The target was a nucleotidyltransferase domain-containing protein from Marivirga.

Target sequence: MDRENRNNKGTDIQNALNIAKKYRDVVSDLPHFNELWLFGSFVRGDFHKDSDLDIAVIFDNYQSKMDIQLELMRLRRNIDSRIEPHPFRKVEFNSYNPLIDEIKKYGKVIS

Starting antibody Fv, with heavy and light chains each numbered sequentially: VH: DVQLQESGPGLVKPSQSLSLTCSVTGYSISRPRILSWIRQFPGNKLEWMGYIYTELLTTFNPSLKSRFSITRDTSKNQFFLKLNSVTTEDTATYYCTRTNNRHKYILFWGQGTSVTVSS VL: DIQLTQTTSSLSASLGDRVTISCRASQDADNRLNWYQQKPDGTVKLLIYYASNLYSGVPSRFTASGSGRDYSLAISNLEQEDIATYFCQQYWSLTWTFGGGTKLEIK

This is the structural model for those sequences.
Amino acid sequence: MDRENRNNKGTDIQNALNIAKKYRDVVSDLPHFNELWLFGSFVRGDFHKDSDLDIAVIFDNYQSKMDIQLELMRLRRNIDSRIEPHPFRKVEFNSYNPLIDEIKKYGKVIS
Amino acid sequence: DVQLQESGPGLVKPSQSLSLTCSVTGYSISRPRILSWIRQFPGNKLEWMGYIYTELLTTFNPSLKSRFSITRDTSKNQFFLKLNSVTTEDTATYYCTRTNNRHKYILFWGQGTSVTVSS
Amino acid sequence: DIQLTQTTSSLSASLGDRVTISCRASQDADNRLNWYQQKPDGTVKLLIYYASNLYSGVPSRFTASGSGRDYSLAISNLEQEDIATYFCQQYWSLTWTFGGGTKLEIK
Repeated sequence: MDRENRNNKGTDIQNALNIAKKYRDVVSDLPHFNELWLFGSFVRGDFHKDSDLDIAVIFDNYQSKMDIQLELMRLRRNIDSRIEPHPFRKVEFNSYNPLIDEIKKYGKVIS
Repeated sequence: DVQLQESGPGLVKPSQSLSLTCSVTGYSISRPRILSWIRQFPGNKLEWMGYIYTELLTTFNPSLKSRFSITRDTSKNQFFLKLNSVTTEDTATYYCTRTNNRHKYILFWGQGTSVTVSS
Repeated sequence: DIQLTQTTSSLSASLGDRVTISCRASQDADNRLNWYQQKPDGTVKLLIYYASNLYSGVPSRFTASGSGRDYSLAISNLEQEDIATYFCQQYWSLTWTFGGGTKLEIK
């Protein structure tokens, strides 16, 4: 990877982290919010300008996954349309699951 | 300063519906917050009845068996309780409250309004 | 649903004493537990959030601890203004619940 590619990749990673922090600040107001993780192609280094920003949003609980998903999609509007939110209950996030294992192994918690 | 104030009838007959209003000042409820109704029975027991964050994000205490609804009118800066088919067991002081979204504690409490269900 | 039990419903103590109020959850509440004070006039104030964090402006003689299912609130150096009923509240489950309350009287 040449210097220009490496610098662009570093800038893209920092920009994605900044976007994730803005999203965290907004979604942390939702009922029962617990924590938020950035994961997917961005963290693996496969990121390009058209890639989704995969964000796991962990709740202690929620009543309807569909309703929480709709609200998470609404909240990205004023931040970045590449945000792809993935809601989880805390009990799901603590279970054995290949996707969750990937998030915990390669993802970055946003604090 | 944020202030919440309950209003409504103090006496309701059994089998009728109870309707209460919470008037909010110091903040616009069009900005979503966790807004709840909590009641305190004779003998001091507190019961959380439910919250509204948005019309799509509401949660109710299952003990109320769909008798309870919570709505809001952002143009009036008010939110409402409706409790259908009341009995004497619904006699209580009713509080409207606002929960801090980030830390999840109930910070703002109204004064409470006393409701008696009696024939 | 998580039920909260405050086994002591009424507690009598002297000015200057230290008292401890217990709250036991029917399941692990993962520190999603708050403490409130209700004065005799009915006003309710937050004391402690997230099991042990003192809310801003609350006197440091209030402390709290616990985890899992067992939580407690301690009040040291009791003052007349501490006459109140104390409630724990959990928010781990979708249905928020309160303990039955502990009424503190002086003398």

All structures and binding outcomes here were computed, and none was tested by experiment.

## Variant 1: heavy R102 and light R32

For binding to the target, heavy R102->Y with light R32->F was predicted to be very harmful relative to the baseline, the best design so far. Heavy R102 had hydrogen-bonded to the target's S28, despite lying near the like-charged R24, and light R32 had formed a salt bridge with the target's D60. Aromatic side chains could not supply those positive charges, which may explain why no reliable binding pose emerged.

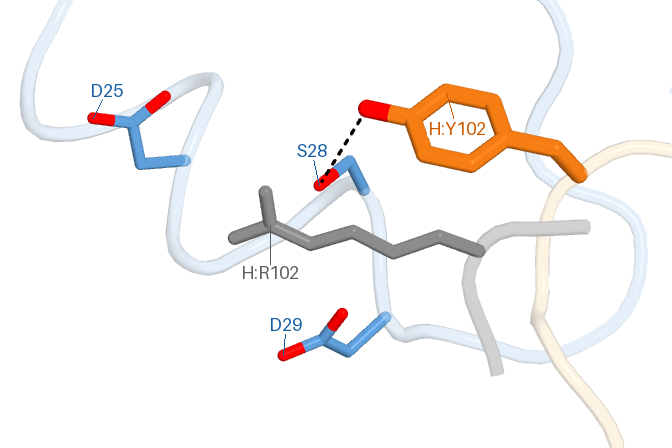
Heavy R102->Y beside target D25, S28 and D29, with the old side chain in gray, the new one in orange and target residues in blue. In every panel, a dashed line is a polar contact in that particular model; a bond that most other predictions lack is treated as absent in the text.

## Variant 2: heavy T54 and light S93

In the variant with heavy T54->I and light S93->D, predicted recognition of the target was much poorer. Heavy T54 had only grazed the target's E71, and light S93 its H32. The replacements put a hydrophobic group near an acid and added a negative charge, but such faint original contacts did not explain why the model could no longer place the antibody.

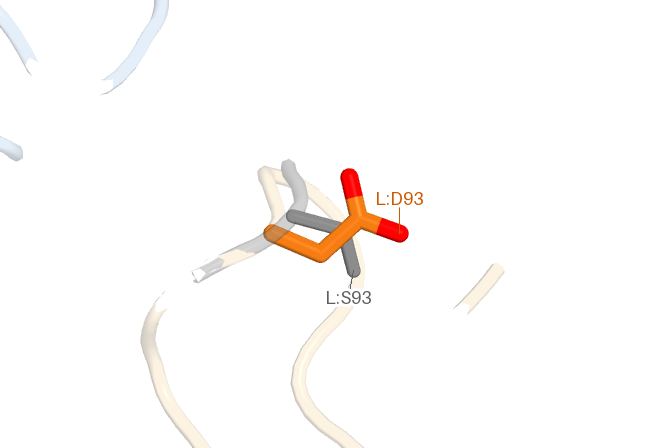
Light S93->D, with no target residue close enough to draw.

## Variant 3: heavy R102 and light L94

The variant carrying heavy R102->A and light L94->Q was predicted to associate with the target far less readily than the baseline. Alanine removed the group that had hydrogen-bonded to the target's S28. Glutamine put a polar amide where leucine had nestled against the target's H32, N61, Y62 and Q63. Either loss could have left the pose unresolved.

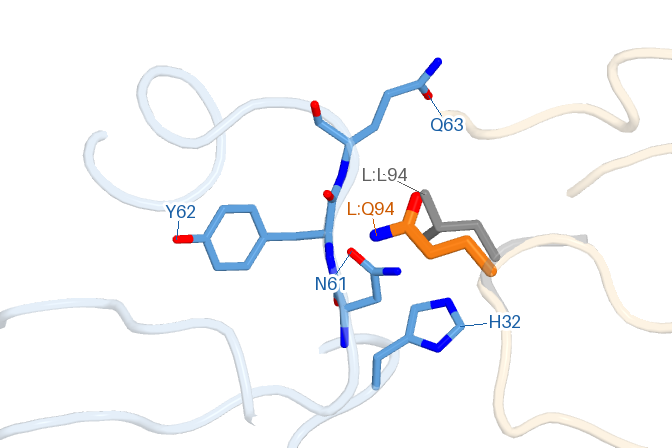
Light L94->Q, laid onto the baseline pose, with target H32, N61, Y62 and Q63.

## Variant 4: heavy I34 and L57

The binder with heavy I34->L and L57->K was expected to bind much less avidly, and it had no dependable pose. Heavy I34 had rested on the target's P31, and heavy L57 on its D67, I68 and E71. Lysine might seem a natural partner for those acids, but the site may favor compact hydrophobic packing. The reshaped side chain at heavy 34 could also have been responsible.

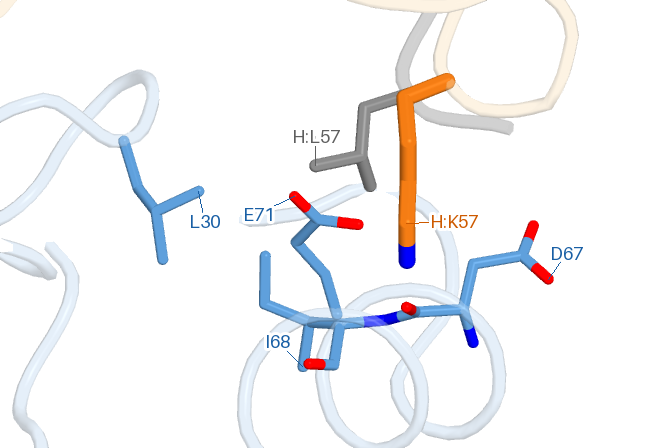
Heavy L57->K, laid onto the baseline pose, with target L30, D67, I68 and E71.

## Variant 5: heavy Y53

Heavy Y53->L was expected to weaken binding severely. This CDR-H2 tyrosine had lain against the target's D29, L30 and P31, and replacing it alone was enough to lose a convincing pose. Leucine is hydrophobic too, so the likely missing ingredient was the broad, flat ring, a shape well suited to packing against proline.

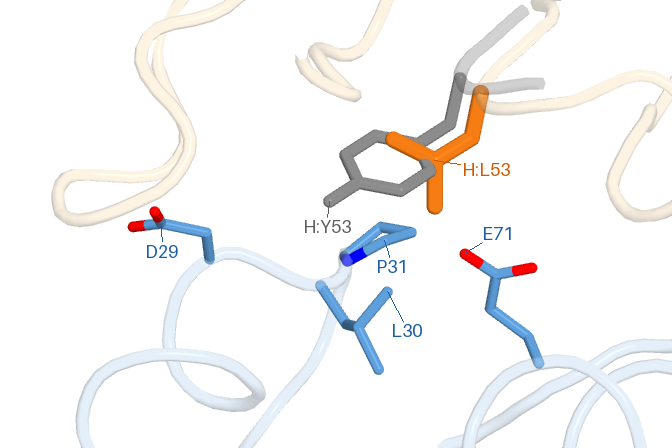
Heavy Y53->L beside target D29, L30, P31 and E71.

## Variant 6: heavy T59 and light L94

Heavy T59->S with light L94->G made predicted binding far worse, leaving the antibody's position uncertain. Heavy T59 had merely brushed the target's Q63, and serine kept its hydroxyl. Glycine removed the whole side chain that had packed against the target's H32 and N61 through Q63, and probably loosened CDR-L3. That looked like the larger loss, though the two were not separated.

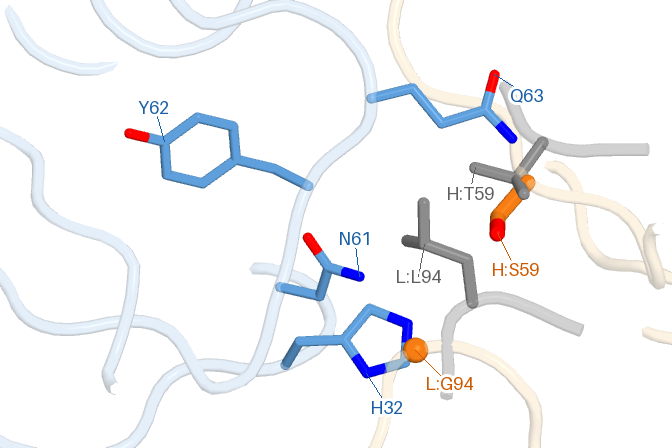
Light L94->G and heavy T59->S with target H32, N61, Y62 and Q63.

## Variant 7: heavy Y53 and T58

For predicted binding, heavy Y53->F with T58->K was essentially inconsequential, and neither was carried forward. Phenylalanine preserved the packing on the target's D29, L30 and P31, while lysine skimmed its Q63 just as threonine had. Set beside the leucine result, this suggested that the ring at heavy 53 mattered more than its hydroxyl.

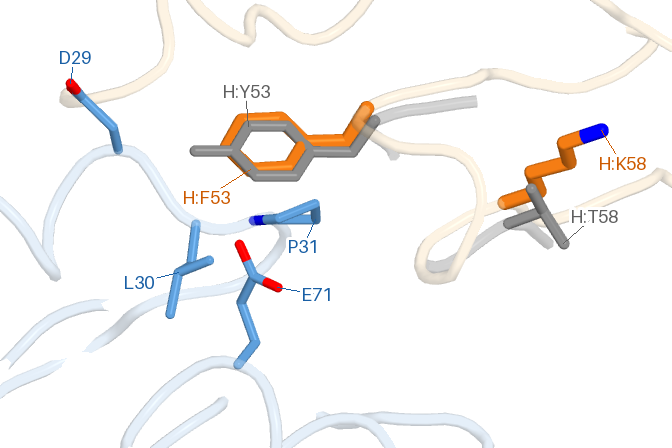
Heavy Y53->F and T58->K with target D29, L30, P31 and E71.

## Variant 8: heavy T59

In the heavy T59->N variant, predicted recognition of the target was better, and this became the baseline. Where threonine had made only glancing contact with the target's Q63, asparagine formed a hydrogen bond. Its amide reaches farther and can both donate and accept, which plausibly suited a glutamine partner. Heavy R102 also gained packing against the target's S28.

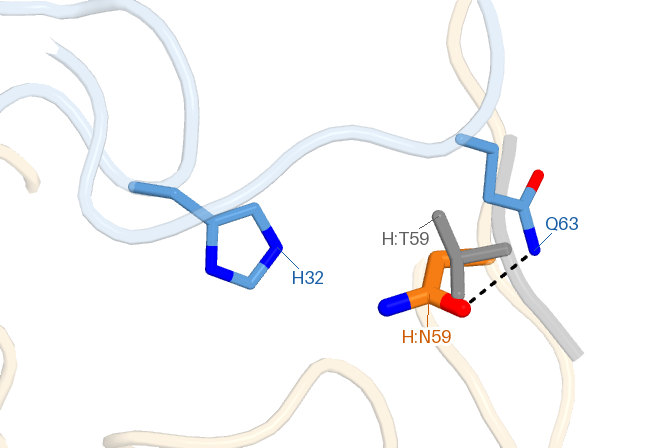
Heavy T59->N beside target H32 and Q63.

## Variant 9: light Y91 and L94

With light Y91->N and L94->S, the antibody was predicted to associate far less readily than the new baseline, and no clear pose formed. Light Y91 had been at the fringe of the target's H32 and D60. Serine was probably too small and polar to cover leucine's patch around the target's Y62, although losing the tyrosine ring might also have disturbed CDR-L3.

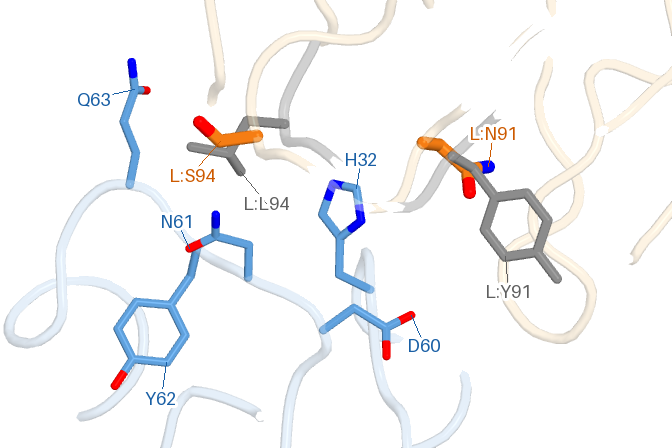
Light L94->S and Y91->N with target H32, D60, N61, Y62 and Q63.

## Variant 10: heavy L57 and light Y91

The binder with heavy L57->V and light Y91->F was expected to bind far less avidly. Both replacements were conservative, yet the model could not settle on a pose. In this baseline, heavy L57 had packed against the target's D67 and E71, which the shorter valine may have struggled to reach. Light Y91 had little target contact, but a role for its hydroxyl could not be excluded.

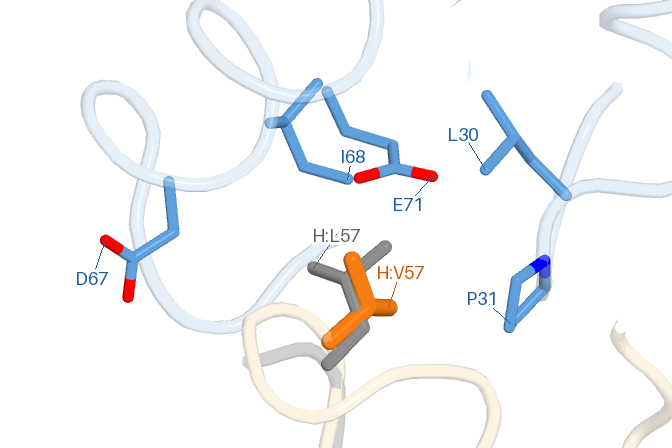
Heavy L57->V beside target L30, P31, D67, I68 and E71.

## Variant 11: heavy T58 and light L94

Heavy T58->V with light L94->S was expected to weaken binding sharply, again without a trustworthy pose. Heavy T58 had scarcely met the target's Q63, and valine is about the same size. Serine at light 94 had now fared badly alongside different partners, strengthening the inference that leucine's packing on the target's H32 and N61 through Q63 was important.

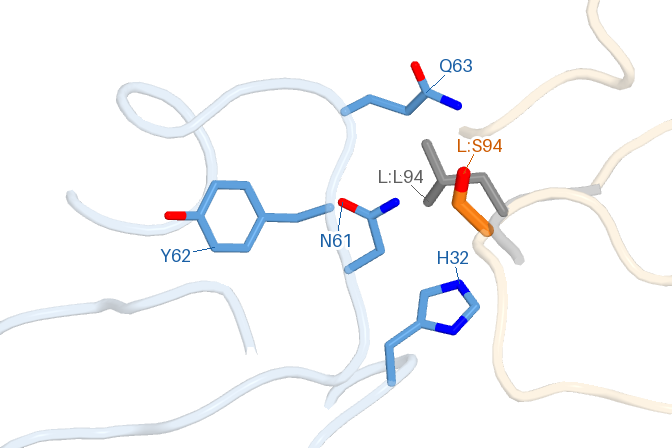
Light L94->S beside target H32, N61, Y62 and Q63.

## Variant 12: light S93

Light S93->T left predicted binding about the same, so the baseline stood. Serine's slight contact with the target's H32 gave way to no consistent contact, and heavy R102 lost its packing on the target's S28. Neither interaction appeared to matter much, and threonine preserved the position's small, neutral, polar character.

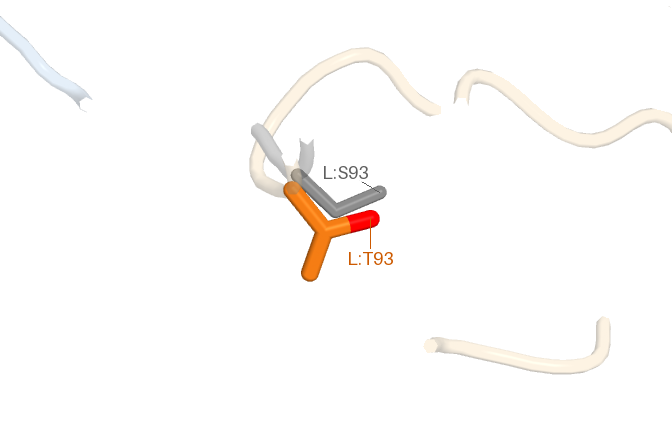
Light S93->T, with no target residue near enough to show.

## Variant 13: heavy I34 and light S93

For binding to the target, heavy I34->V with light S93->T was predicted to be beneficial, and both entered the baseline. Since the light replacement alone had changed little, the gain probably came from valine, by itself or in combination.

The contacts did not explain it. Valine packed on the target's P31 as isoleucine had, and threonine made no lasting contact. Heavy N101 lost its hydrogen bond to the backbone of the target's D29. Heavy R102 lost its bonds to the target's S28 and D25 backbone, and lay close to the positive R24 again.

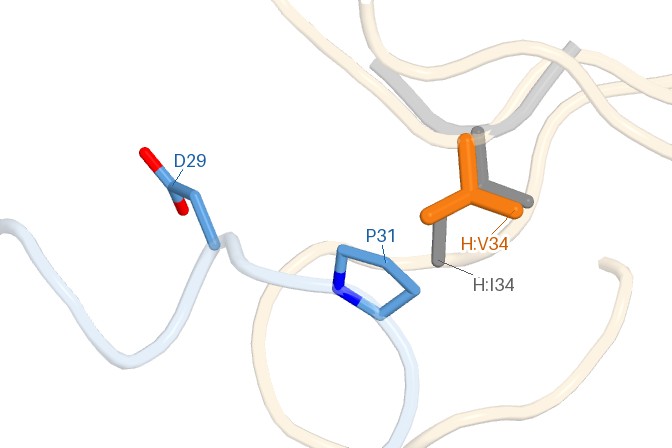
Heavy I34->V beside target D29 and P31.

## Variant 14: heavy T54 and H103

In the variant with heavy T54->N and H103->Y, predicted recognition was better, and both were kept in the baseline. Heavy T54 had lacked a stable target contact, whereas asparagine hydrogen-bonded to the target's E71, an amide donor suiting a carboxylate. Nearby, heavy L56 gained packing on the target's D67 and heavy L57 on its I68, although heavy N59 lost its hydrogen bond to Q63.

Heavy 103 made no persistent target contact as either residue. Asparagine offered the more visible explanation, but an indirect effect of tyrosine on CDR-H3 remained possible.

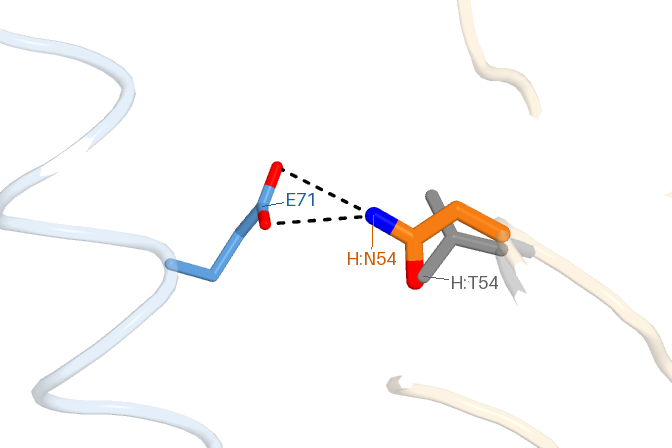
Heavy T54->N beside target E71.

## Variant 15: heavy L56

The heavy L56->V variant was predicted to associate about as readily as the baseline and was not adopted. Valine packed on the target's D67 just as leucine had, suggesting that a shorter hydrophobic side chain was enough for this contact.

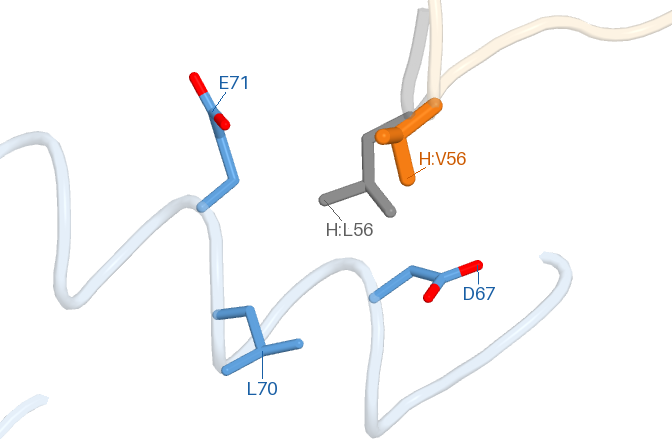
Heavy L56->V beside target D67, L70 and E71.

## Variant 16: heavy Y51

The binder with heavy Y51->L was expected to bind much less avidly than the baseline. Tyrosine had packed on the target's P31 and H32 and hydrogen-bonded to H32. Leucine kept only the P31 contact, and new packing by heavy L57 on that proline did not compensate. The loss of H32 was the likely cause, though the contributions of ring and hydroxyl could not be told apart.

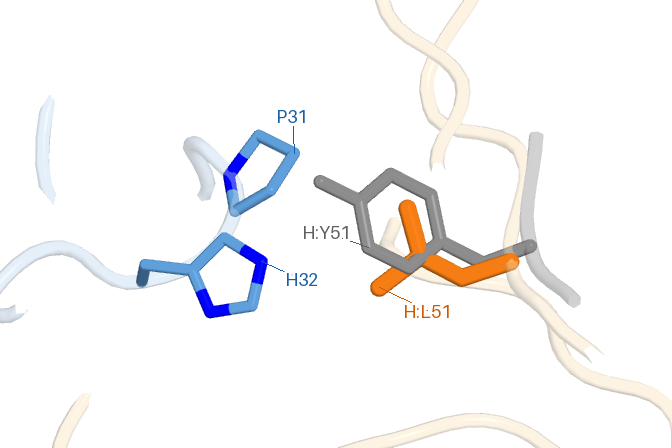
Heavy Y51->L beside target P31 and H32.

## Variant 17: heavy Y51 and R102

Heavy Y51->T with R102->Q was expected to weaken binding greatly, and no credible pose remained. Threonine has a hydroxyl but was probably too short to reach the target's H32. Glutamine removed the like-charge pairing with the target's R24, but also the salt bridge that heavy R102 by now made with its D25. Given the previous variant, losing the tyrosine might have sufficed.

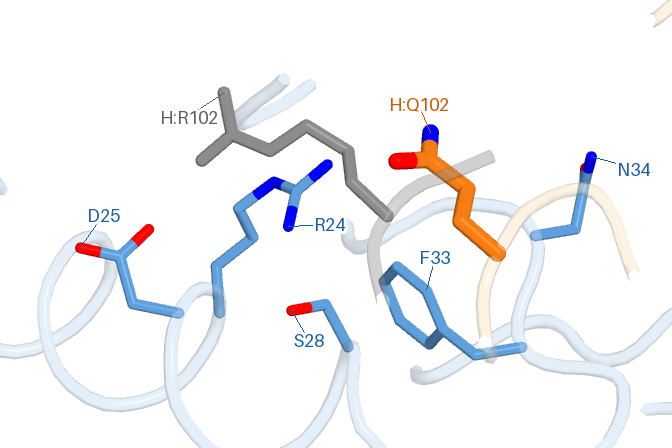
Heavy R102->Q, laid onto the baseline pose, with target R24, D25, S28, F33 and N34.

## Variant 18: heavy Y53 and L57

Heavy Y53->R with L57->R made the antibody bind far worse in the prediction, with no well-defined pose. Heavy Y53 had packed on the target's D29, L30, P31 and E71, and heavy L57 on its D67, I68 and E71. Despite all those acids, long, charged side chains apparently could not stand in for the ring and the leucine together.

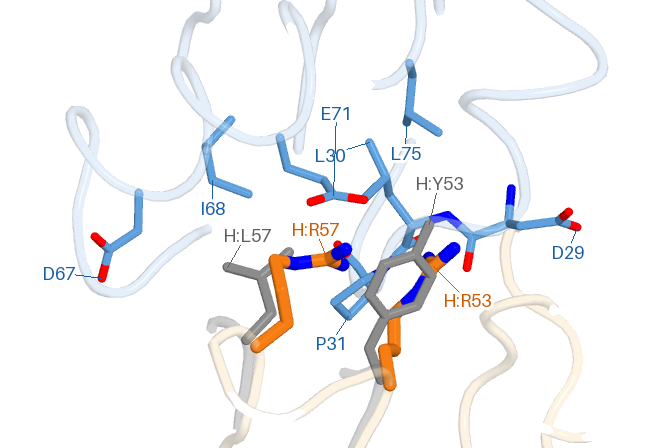
Heavy Y53->R and L57->R, laid onto the baseline pose, with target D29, L30, P31, D67, I68, E71 and L75.

## What this target favored

The best design was variant 14, carrying heavy I34->V, T54->N, T59->N and H103->Y, plus light S93->T. Its predicted binding was far better than the starting design's, with moderate confidence in the interface.

Final sequence: VH: DVQLQESGPGLVKPSQSLSLTCSVTGYSISRPRVLSWIRQFPGNKLEWMGYIYNELLTNFNPSLKSRFSITRDTSKNQFFLKLNSVTTEDTATYYCTRTNNRYKYILFWGQGTSVTVSS VL: DIQLTQTTSSLSASLGDRVTISCRASQDADNRLNWYQQKPDGTVKLLIYYASNLYSGVPSRFTASGSGRDYSLAISNLEQEDIATYFCQQYWTLTWTFGGGTKLEIK

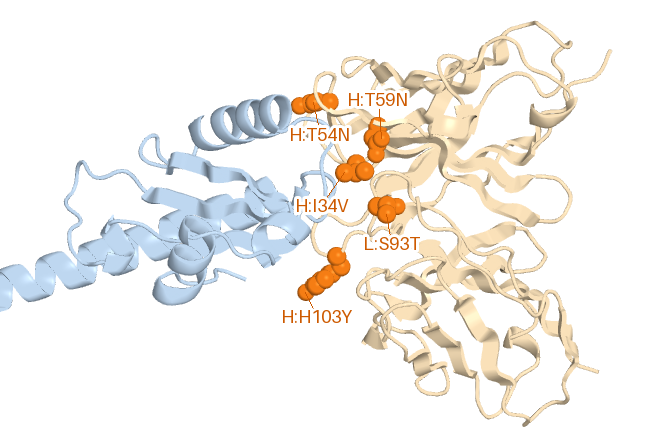
The final complex, with the target in pale blue, the binder in pale orange and side chains that differ from the start as orange spheres.

The predictions favored aromatic and hydrophobic packing around the target's D29 to H32 stretch. The clearest preferences were tyrosine at heavy 51, hydrogen-bonded to H32, and an aromatic ring at heavy 53. Valine at heavy 34 covered the target's P31, and light W96 packed on its H32. Leucines at heavy 57 and light 94 also appeared important, against the target's D67 to E71 helix and N61 to Q63 loop, though neither was replaced alone.

Around this core, the models favored asparagines at heavy 54 and 59, facing the target's E71 and Q63. They also retained arginines at heavy 33, heavy 102 and light 32, which formed salt bridges with the target's D29, D25 and D60, respectively. Heavy N101 and K104 added hydrogen bonds along the target's S28 to L30, and light W92 packed on its D60 and K90, but these went untested.

Heavy 56, heavy 58 and light 93 tolerated some change. The predictions argued against removing the rings at heavy 51 and 53, shrinking the leucines at heavy 57 and light 94, or trading packing residues for positive charges simply because the target had acids nearby.